User: The target is SH3 domain-binding glutamic acid-rich-like protein: MVIKVYFSSVTGIPEVNSRQKLLYSILETKQIKYAIVDVSQDSNKDEKEYMIKYATQSGGTKSQPNPEVPFTPQIFNDGVYCGDYNSFEVANELGTLKEFLKING

The starting binder is an antibody Fv: VH: QVQLVQSGAEVKKPGASVKVSCKASGYSFTRHWLGWFRQAPGQGLEWIGDILVKANLTNYNEIFKGKATMTADTSTNTAYMELSSLRSEDTAVYYCSRLDPDLFFDYWGQGTLVTVSS VL: DIQMTQRPDSLSASVGDRVTMSCKSSQSLYLSNNNKNLLTWYQQKPGQPPKLLIYWASNRASGVPDRFSGSGSGTDFTFTISSLQPEDIATYYCQNIFDYPETFGQGTKVEIK

A model of the two together, with the target as the first chain:
């Protein structure tokens, strides 16, 4: 089981930066093991294409609710799409984060 | 008790490098963001960058890219910040601080004065 | 970069006075998913590191006296000391935690008349 977080280290969208920081803080607090992929790096071009193809939730923000390319962060488990930050945050608030991440337990 | 203890004051010549340390105790060092800041004499605070050791993530203020390098040693729970090619305007007190998971810097190191003079 | 502007640069007040200062950001600091404004207030005395007073614009940090308060939303924030005490002589800073660089205001220096 490999939780994979697609993120961008270079973004012009301030809400995305805050979301990514909060996401890592939540995962660390709950001691959930994960790997990261920086989609802004040229070496991760294939991973970025994978994220764009399979991330069906836009990750929209208040200022940009319908982006043409899904905003990071986007979360996968063993290649299976879990959701965007909006869905992650709802699951965390409802106490259903392990279900959202598809973690058997 | 959460505690951040920084290395002592340094006096350097222009062109040299300095490595400031920040030893963490009383919390899970690798699972919290740690920020680095500076404050020139009589001036305000500048954010240099932050590091999340467990995730191997670093973020730098653009003005410090190529100038500052942040690293950590998990065996000693110590964060480091190296400043290269020192100039007189790099004279400042340098701080480390822990970011609470709810995004606020709650514990600060005591500060490290770096003086750059010829 | 988000610019943080504090007003005034300095002020003088008497013990017991209500002291108010402002912090204005060039962009909204409101994180909609969490309904929080990612703005922090610090007190700094000479020779000391900053001390956290207020987080998320209005939440008082643990152990901080209730004479210190913060308010505001979006781009306009206010910090208040309801009854100034001699030990409150310091410089007060606001900081954006919403986006990098996580910039500070230039500070407001509080002095006793």
């Amino acid at each position: 089981m490999v939780i994979k977080v697609y993120f961008s280290s270079v973004t012009g969208i301030p809400e995305v930066n805050s979301r990514q920081k909060l996401l890592y803080s939540i995962l660390e607090t709950k001691q959930i093991k994960y790997a990261i992929v920086d989609v802004s790096q040229d070496s991760n071009k294939d991973e970025k294409e994978y994220m764009i193809k399979y991330a069906t939730q836009s990750g929209g923000t208040k200022s940009q609710p319908n982006p043409e390319v899904p905003f990071t962060p986007q979360i996968f488990n063993d290649g299976v799409y879990c959701g965007d930050y909006n869905s992650f945050e709802v699951a965390n608030e409802l106490g259903t984060l392990k279900e959202f991440l598809k973690i058997n337990g | 008790q959460v505690q951040l203890v920084q290395s002592g004051a340094e006096v350097k010549k222009p062109g040299a490098s300095v490595k400031v340390s920040c030893k963490a105790s009383g919390y899970s060092f690798t699972r919290h963001w740690l920020g680095w800041f500076r404050q020139a004499p009589g001036q305000g605070l500048e954010w240099i960058g932050d590091i999340l050791v467990k995730a191997n993530l670093t973020n730098y203020n653009e003005i410090f890219k190529g100038k500052a390098t942040m690293t950590a040693d998990t065996s000693t729970n110590t964060a480091y910040m190296e400043l290269s090619s020192l100039r007189s305007e790099d004279t400042a007190v340098y701080y480390c601080s822990r970011l609470d998971p709810d995004l606020f810097f709650d514990y600060w190191g005591q500060g490290t004065l770096v003086t750059v003079s010829s | 970069d988000i610019q943080m502007t504090q007003r005034p640069d300095s002020l003088s007040a008497s013990v017991g006075d209500r002291v108010t200062m402002s912090c204005k950001s060039s962009q909204s600091l409101y994180l909609s998913n969490n309904n929080k404004n990612l703005l922090t207030w610090y007190q700094q005395k000479p020779g000391q590191p900053p001390k956290l007073l207020i987080y998320w614009a209005s939440n008082r940090a643990s152990g901080v006296p209730d004479r210190f308060s913060g308010s505001g939303s979006g781009t306009d924030f206010t910090f208040t000391i309801s009854s100034l005490q001699p030990e409150d002589i310091a410089t007060y800073y606001c900081q954006n935690i919403f986006d990098y660089p996580e910039t500070f205001g230039q500070g407001t220096k509080v002095e006793i008349k």

Where does it sit?

Advisor: Mainly on the target's helices, along P14 to T29 and around Y85, N86 and E89, with strands and loops at the edge of the site. Numbering is sequential along each chain, rather than following an antibody scheme. Every structure and binding effect here is a computed prediction, not a measurement.

User: Light-chain L38, in CDR-L1, only grazes target S18. Is L38F neutral for binding?

Advisor: No, it is predicted to be beneficial, and becomes the running best. F38 lightly touches target L22, and heavy-chain P101 gains a backbone hydrogen bond to target S25, though light-chain S32 and N34 lose hydrogen bonds. The larger ring may fill space beside the helix better.

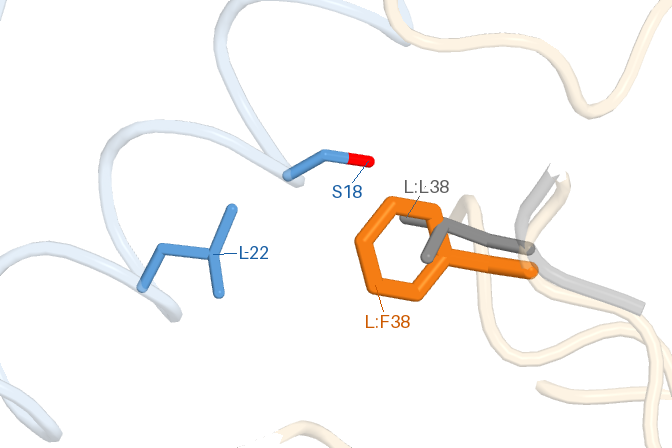
Light-chain L38F near target S18 and L22, with the old side chain gray, the new one orange and target residues blue. Here and below, any dashes link polar atoms that lie close in one sampled model; only those that persist from model to model count as bonds in the text.

User: Light-chain F98, in CDR-L3, rests against target P14, E15 and S18, with a backbone hydrogen bond to S18. How does F98L stack up against the running best?

Advisor: Behind it in predicted binding, so F98 stays. Leucine keeps P14 and the backbone bond but loses the packing against E15 and S18, probably because it covers less surface.

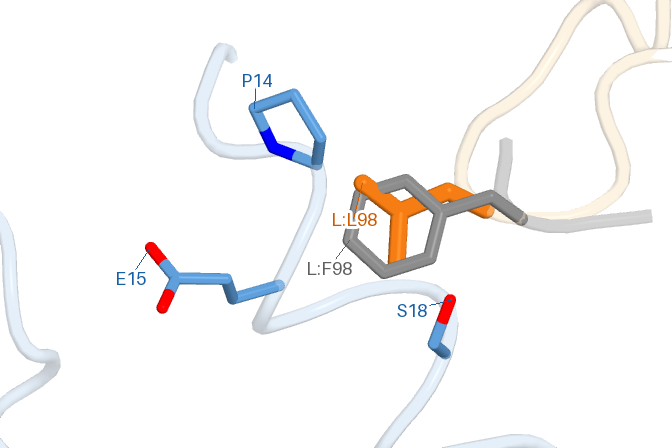
Light-chain F98L with target P14, E15 and S18.

User: Light-chain N33, in CDR-L1, hydrogen-bonds to target R19 and N86 and lies against Y85. Light-chain D99 touches target P14 and hydrogen-bonds to N17. Does light-chain N33L+F98I+D99Y push affinity up or down?

Advisor: Far down, by prediction. The pose shifts, with L33 against target N86 and E89, I98 against S18 and L22, and Y99 against P14 and E15. Losing the hydrogen bonds from positions 33 and 99 plausibly hurts, but no single mutation can be blamed.

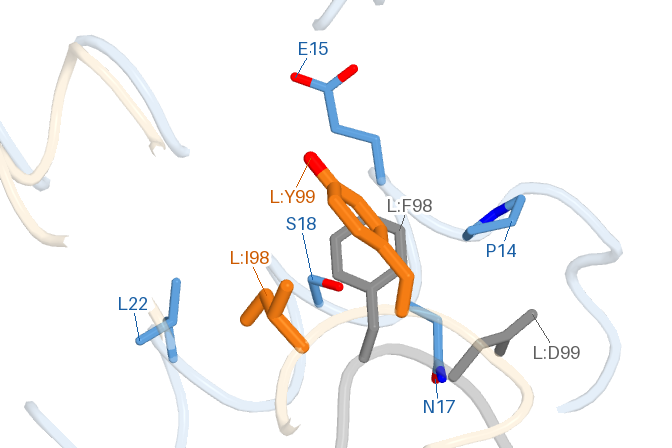
Light-chain F98I and D99Y with target P14, E15, N17, S18 and L22.

User: Heavy-chain L103, in CDR-H3, nestles against target K21 and L22. Is L103V a neutral change?

Advisor: No, it is predicted to be very detrimental. Valine makes no lasting target contact, and contacts elsewhere rearrange. It is probably too short to reach this greasy patch.

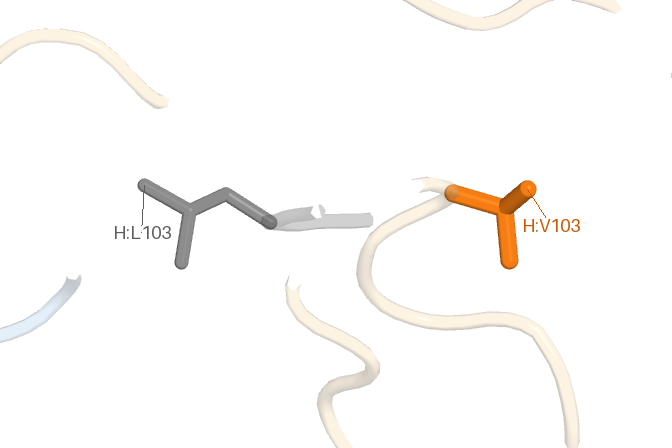
Heavy-chain L103V, with the old binder laid onto the new pose and no target residue close enough to draw.

User: Light-chain Y100, in CDR-L3, touches and hydrogen-bonds to target K21. How does light-chain N33D+F98L+Y100D compare with the running best?

Advisor: It is predicted to be ahead, and all three mutations carry forward. D33 forms a salt bridge with target R19 while keeping Y85 and N86. D100 makes a salt bridge to target K21 and a hydrogen bond to N17, which L98's backbone also bonds to. Since F98L alone loses ground, the likelier source of the gain is the pairing of acids with basic target residues.

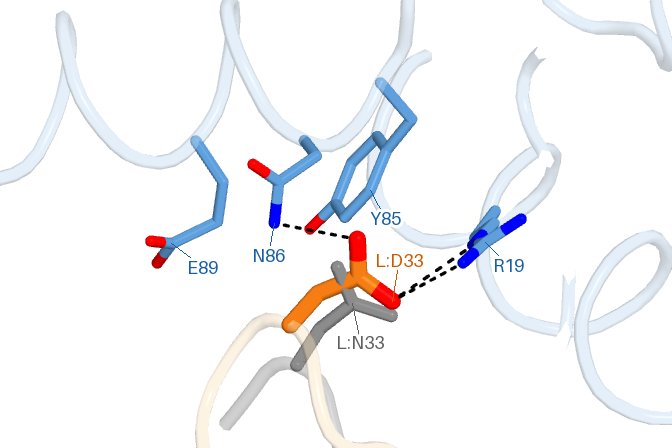
Light-chain N33D with target R19, Y85, N86 and E89.

User: Light-chain I97, in CDR-L3, has no regular contact with the target. Does I97L move affinity up or down?

Advisor: Neither direction, the predictions suggest, so I97 stays. Leucine makes no lasting contact either, and a similar side chain away from the target probably changes little.

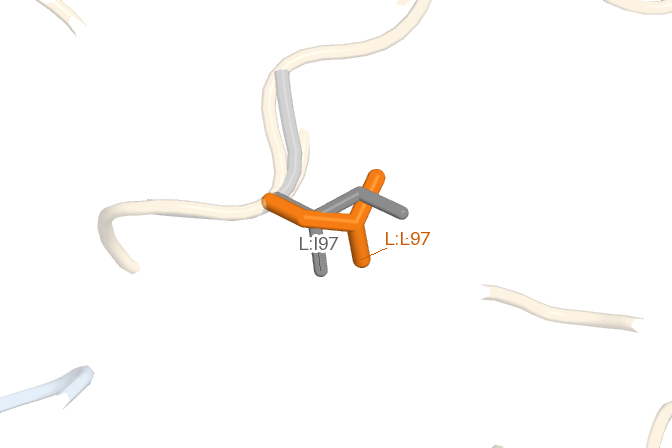
Light-chain I97L, with no target residue close enough to draw.

User: In CDR-L1, light-chain L31 leans on target E15, and light-chain N34 brushes target L22 and E89. Light-chain D99 now touches just P14. Is light-chain L31I+N34D+D99F neutral?

Advisor: No, predicted binding is far worse. The pose moves, I31 and F99 make only glancing contacts, and D34 makes none that persist. An acid near target E89 may be repelled, though these mutations cannot be separated here.

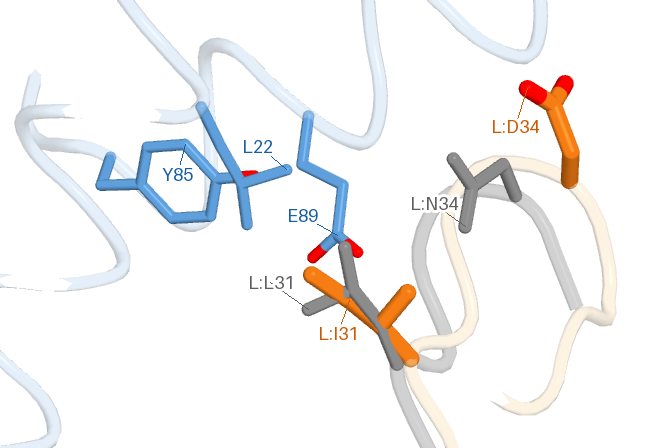
Light-chain L31I and N34D near target L22, Y85 and E89, with the old binder laid onto the new pose.

User: Heavy-chain L52, in CDR-H2, lies against target Y24. How does heavy-chain L52S with light-chain D33M+N34L stack up against the running best?

Advisor: Far behind in the predictions. S52 loses Y24, M33 gives up the R19 salt bridge to touch target I26 and E89, and L34 skims I26 and N92. The pose shifts, perhaps because anchors on both chains disappear together.

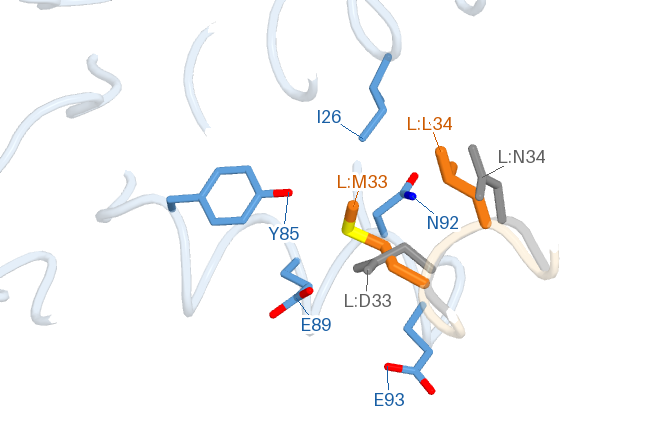
Light-chain D33M and N34L near target I26, Y85, E89, N92 and E93, with the old binder laid onto the new pose.

User: What is your view on light-chain D99H, at the position touching target P14: affinity up or down?

Advisor: Down, as modelled. Histidine still touches P14, but light-chain L98 loses its own P14 contact, and both L98 and D100 lose their hydrogen bonds to target N17. A ring here may disturb the loop, which would also fit the mutants carrying tyrosine or phenylalanine.

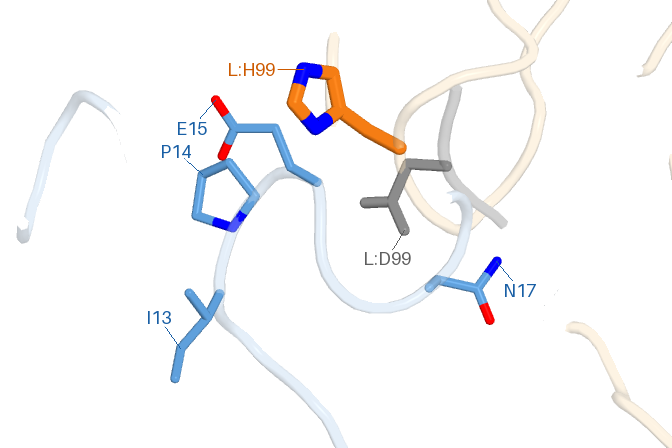
Light-chain D99H with target I13, P14, E15 and N17.

User: Light-chain E102, in CDR-L3, shares target K21 with D100, each making a salt bridge, while light-chain L31 touches E15. Is light-chain L31F+D100N+E102S neutral?

Advisor: Yes, about neutral by prediction, so the running best stands. F31 spreads over target E15, S18, R19 and L22. N100 hydrogen-bonds to N17 and K21, while S102 loses contact. The added packing may offset the lost salt bridges.

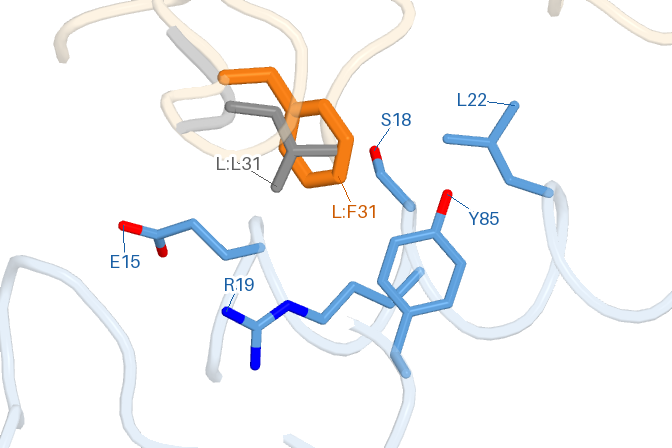
Light-chain L31F with target E15, S18, R19, L22 and Y85.

User: In CDR-H2, heavy-chain K54 rests on target E28, and heavy-chain L57 on target F7, Y24 and I36. How does heavy-chain K54T+L57M with light-chain L31I fare against the running best?

Advisor: It is predicted to fall far behind. No reliable pose emerges, so there are no new contacts to explain it. It does share L31I with an earlier mutant that fares badly.

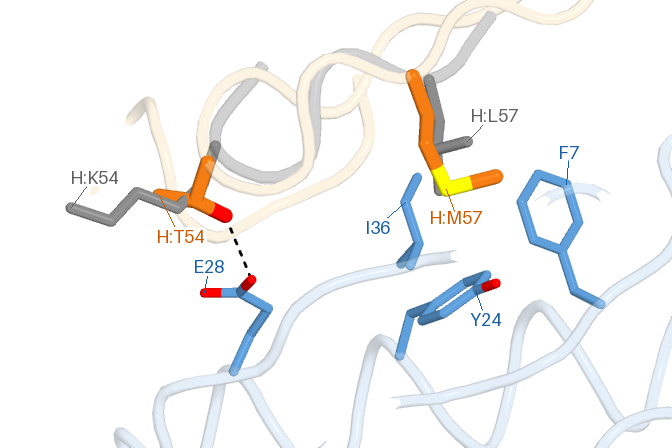
Heavy-chain L57M and K54T with target F7, Y24, E28 and I36.

User: Does light-chain L31V alone, replacing the leucine against target E15, raise or lower affinity?

Advisor: It lowers predicted affinity sharply, again with no trustworthy pose. Valine and isoleucine both branch right next to the backbone, whereas leucine and phenylalanine branch farther out. That early branching may distort CDR-L1, though only valine is tried alone.

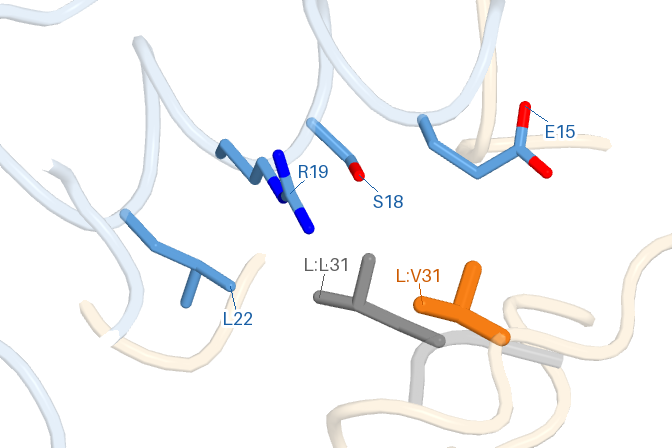
Light-chain L31V with target E15, S18, R19 and L22.

User: Light-chain D33 has its salt bridge to target R19 and contacts with Y85 and N86. Is going back with D33N neutral?

Advisor: No, it is predicted to be detrimental, so D33 stays. Asparagine hydrogen-bonds to R19 and N86 and still touches Y85, but cannot form a salt bridge. The shapes are so similar that the charge itself probably matters.

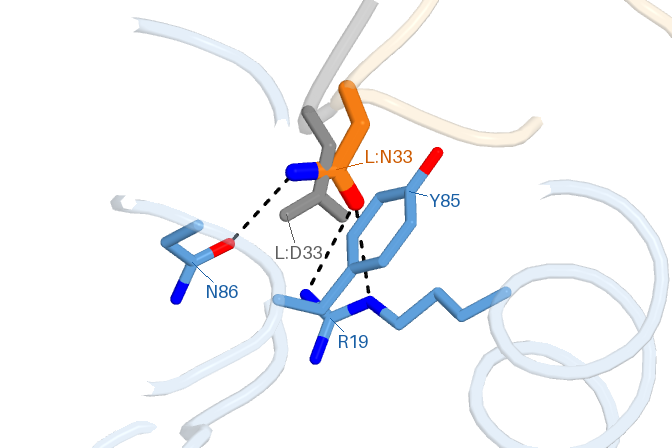
Light-chain D33N with target R19, Y85 and N86.

User: Heavy-chain D50, in CDR-H2, makes a salt bridge to target K21. Where does D50G stand against the running best?

Advisor: Far behind in computed binding. Glycine offers no contact, heavy-chain W33 loses its packing against K21, and light-chain D33 and D100 lose hydrogen bonds. D50 may hold the lysine in place for its neighbours.

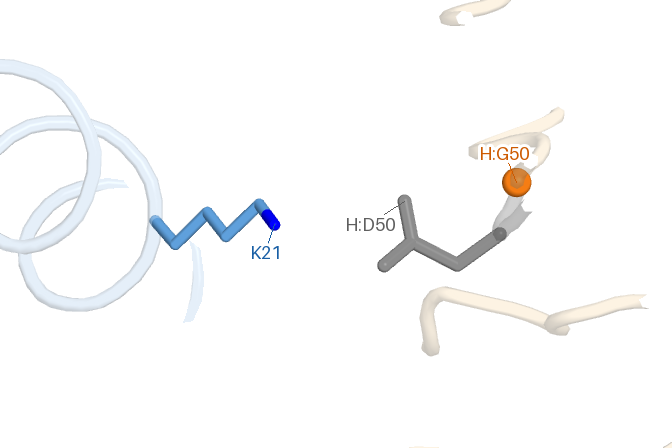
Heavy-chain D50G with target K21.

User: Heavy-chain W33, in CDR-H1, lies against target K21. Heavy-chain F105, in CDR-H3, has no lasting target contact, and light-chain N34 brushes target L22 and E89. Does heavy-chain W33F+F105Y with light-chain N34K push affinity up or down?

Advisor: Up, by prediction, making this mutant the running best. K34 forms a salt bridge with target E89, F33 touches both K21 and Y24, and Y105 remains out of contact. The charge pair and the smaller ring's fit are both plausible contributors, but neither is isolated.

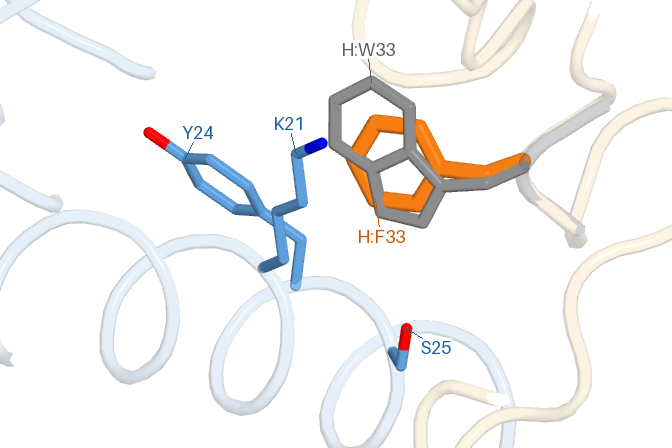
Heavy-chain W33F with target K21, Y24 and S25.

User: Which design is best overall?

Advisor: That last mutant, with heavy-chain W33F+F105Y and light-chain N33D+N34K+L38F+F98L+Y100D. Its modelled interface is confident, and it is predicted to bind far better than the start.

Its sequence is: VH: QVQLVQSGAEVKKPGASVKVSCKASGYSFTRHFLGWFRQAPGQGLEWIGDILVKANLTNYNEIFKGKATMTADTSTNTAYMELSSLRSEDTAVYYCSRLDPDLFYDYWGQGTLVTVSS VL: DIQMTQRPDSLSASVGDRVTMSCKSSQSLYLSDKNKNFLTWYQQKPGQPPKLLIYWASNRASGVPDRFSGSGSGTDFTFTISSLQPEDIATYYCQNILDDPETFGQGTKVEIK

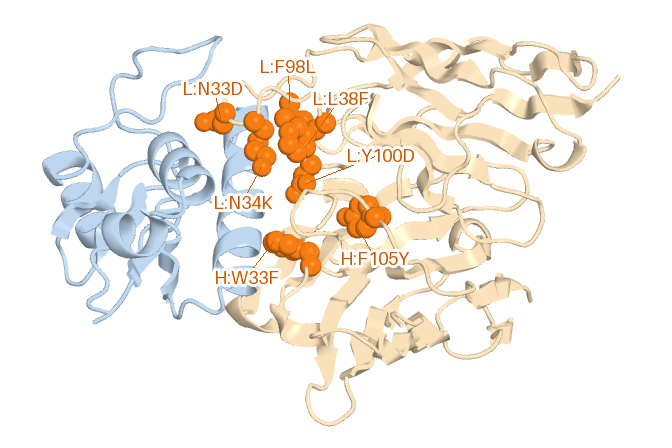
The whole final complex, target pale blue and binder pale orange, with side chains that differ from the start as orange spheres.

User: What does this target want from a binder?

Advisor: The predictions favor matched charges around well-fitted hydrophobic contacts. The clearest cases are aspartate at heavy-chain 50 for target K21 and at light-chain 33 for target R19. Light-chain D100 and E102 also meet K21, but seem replaceable when light-chain F31 comes with the change. The best design pairs light-chain K34 with target E89 and heavy-chain R31 with target E28, though neither is tested alone.

For packing, the predictions favor leucine at heavy-chain 103 and phenylalanine at light-chain 38, both by target L22, and leucine or perhaps phenylalanine at light-chain 31, by target E15. Heavy-chain F33, L52 and L57 cover target Y24. At light-chain 98, phenylalanine does better than leucine in the only direct comparison, even though leucine is carried along.

They argue against shortening heavy-chain L103, removing the acid at heavy-chain 50 or light-chain 33, placing valine or probably isoleucine at light-chain 31, and replacing light-chain D99 with a ring.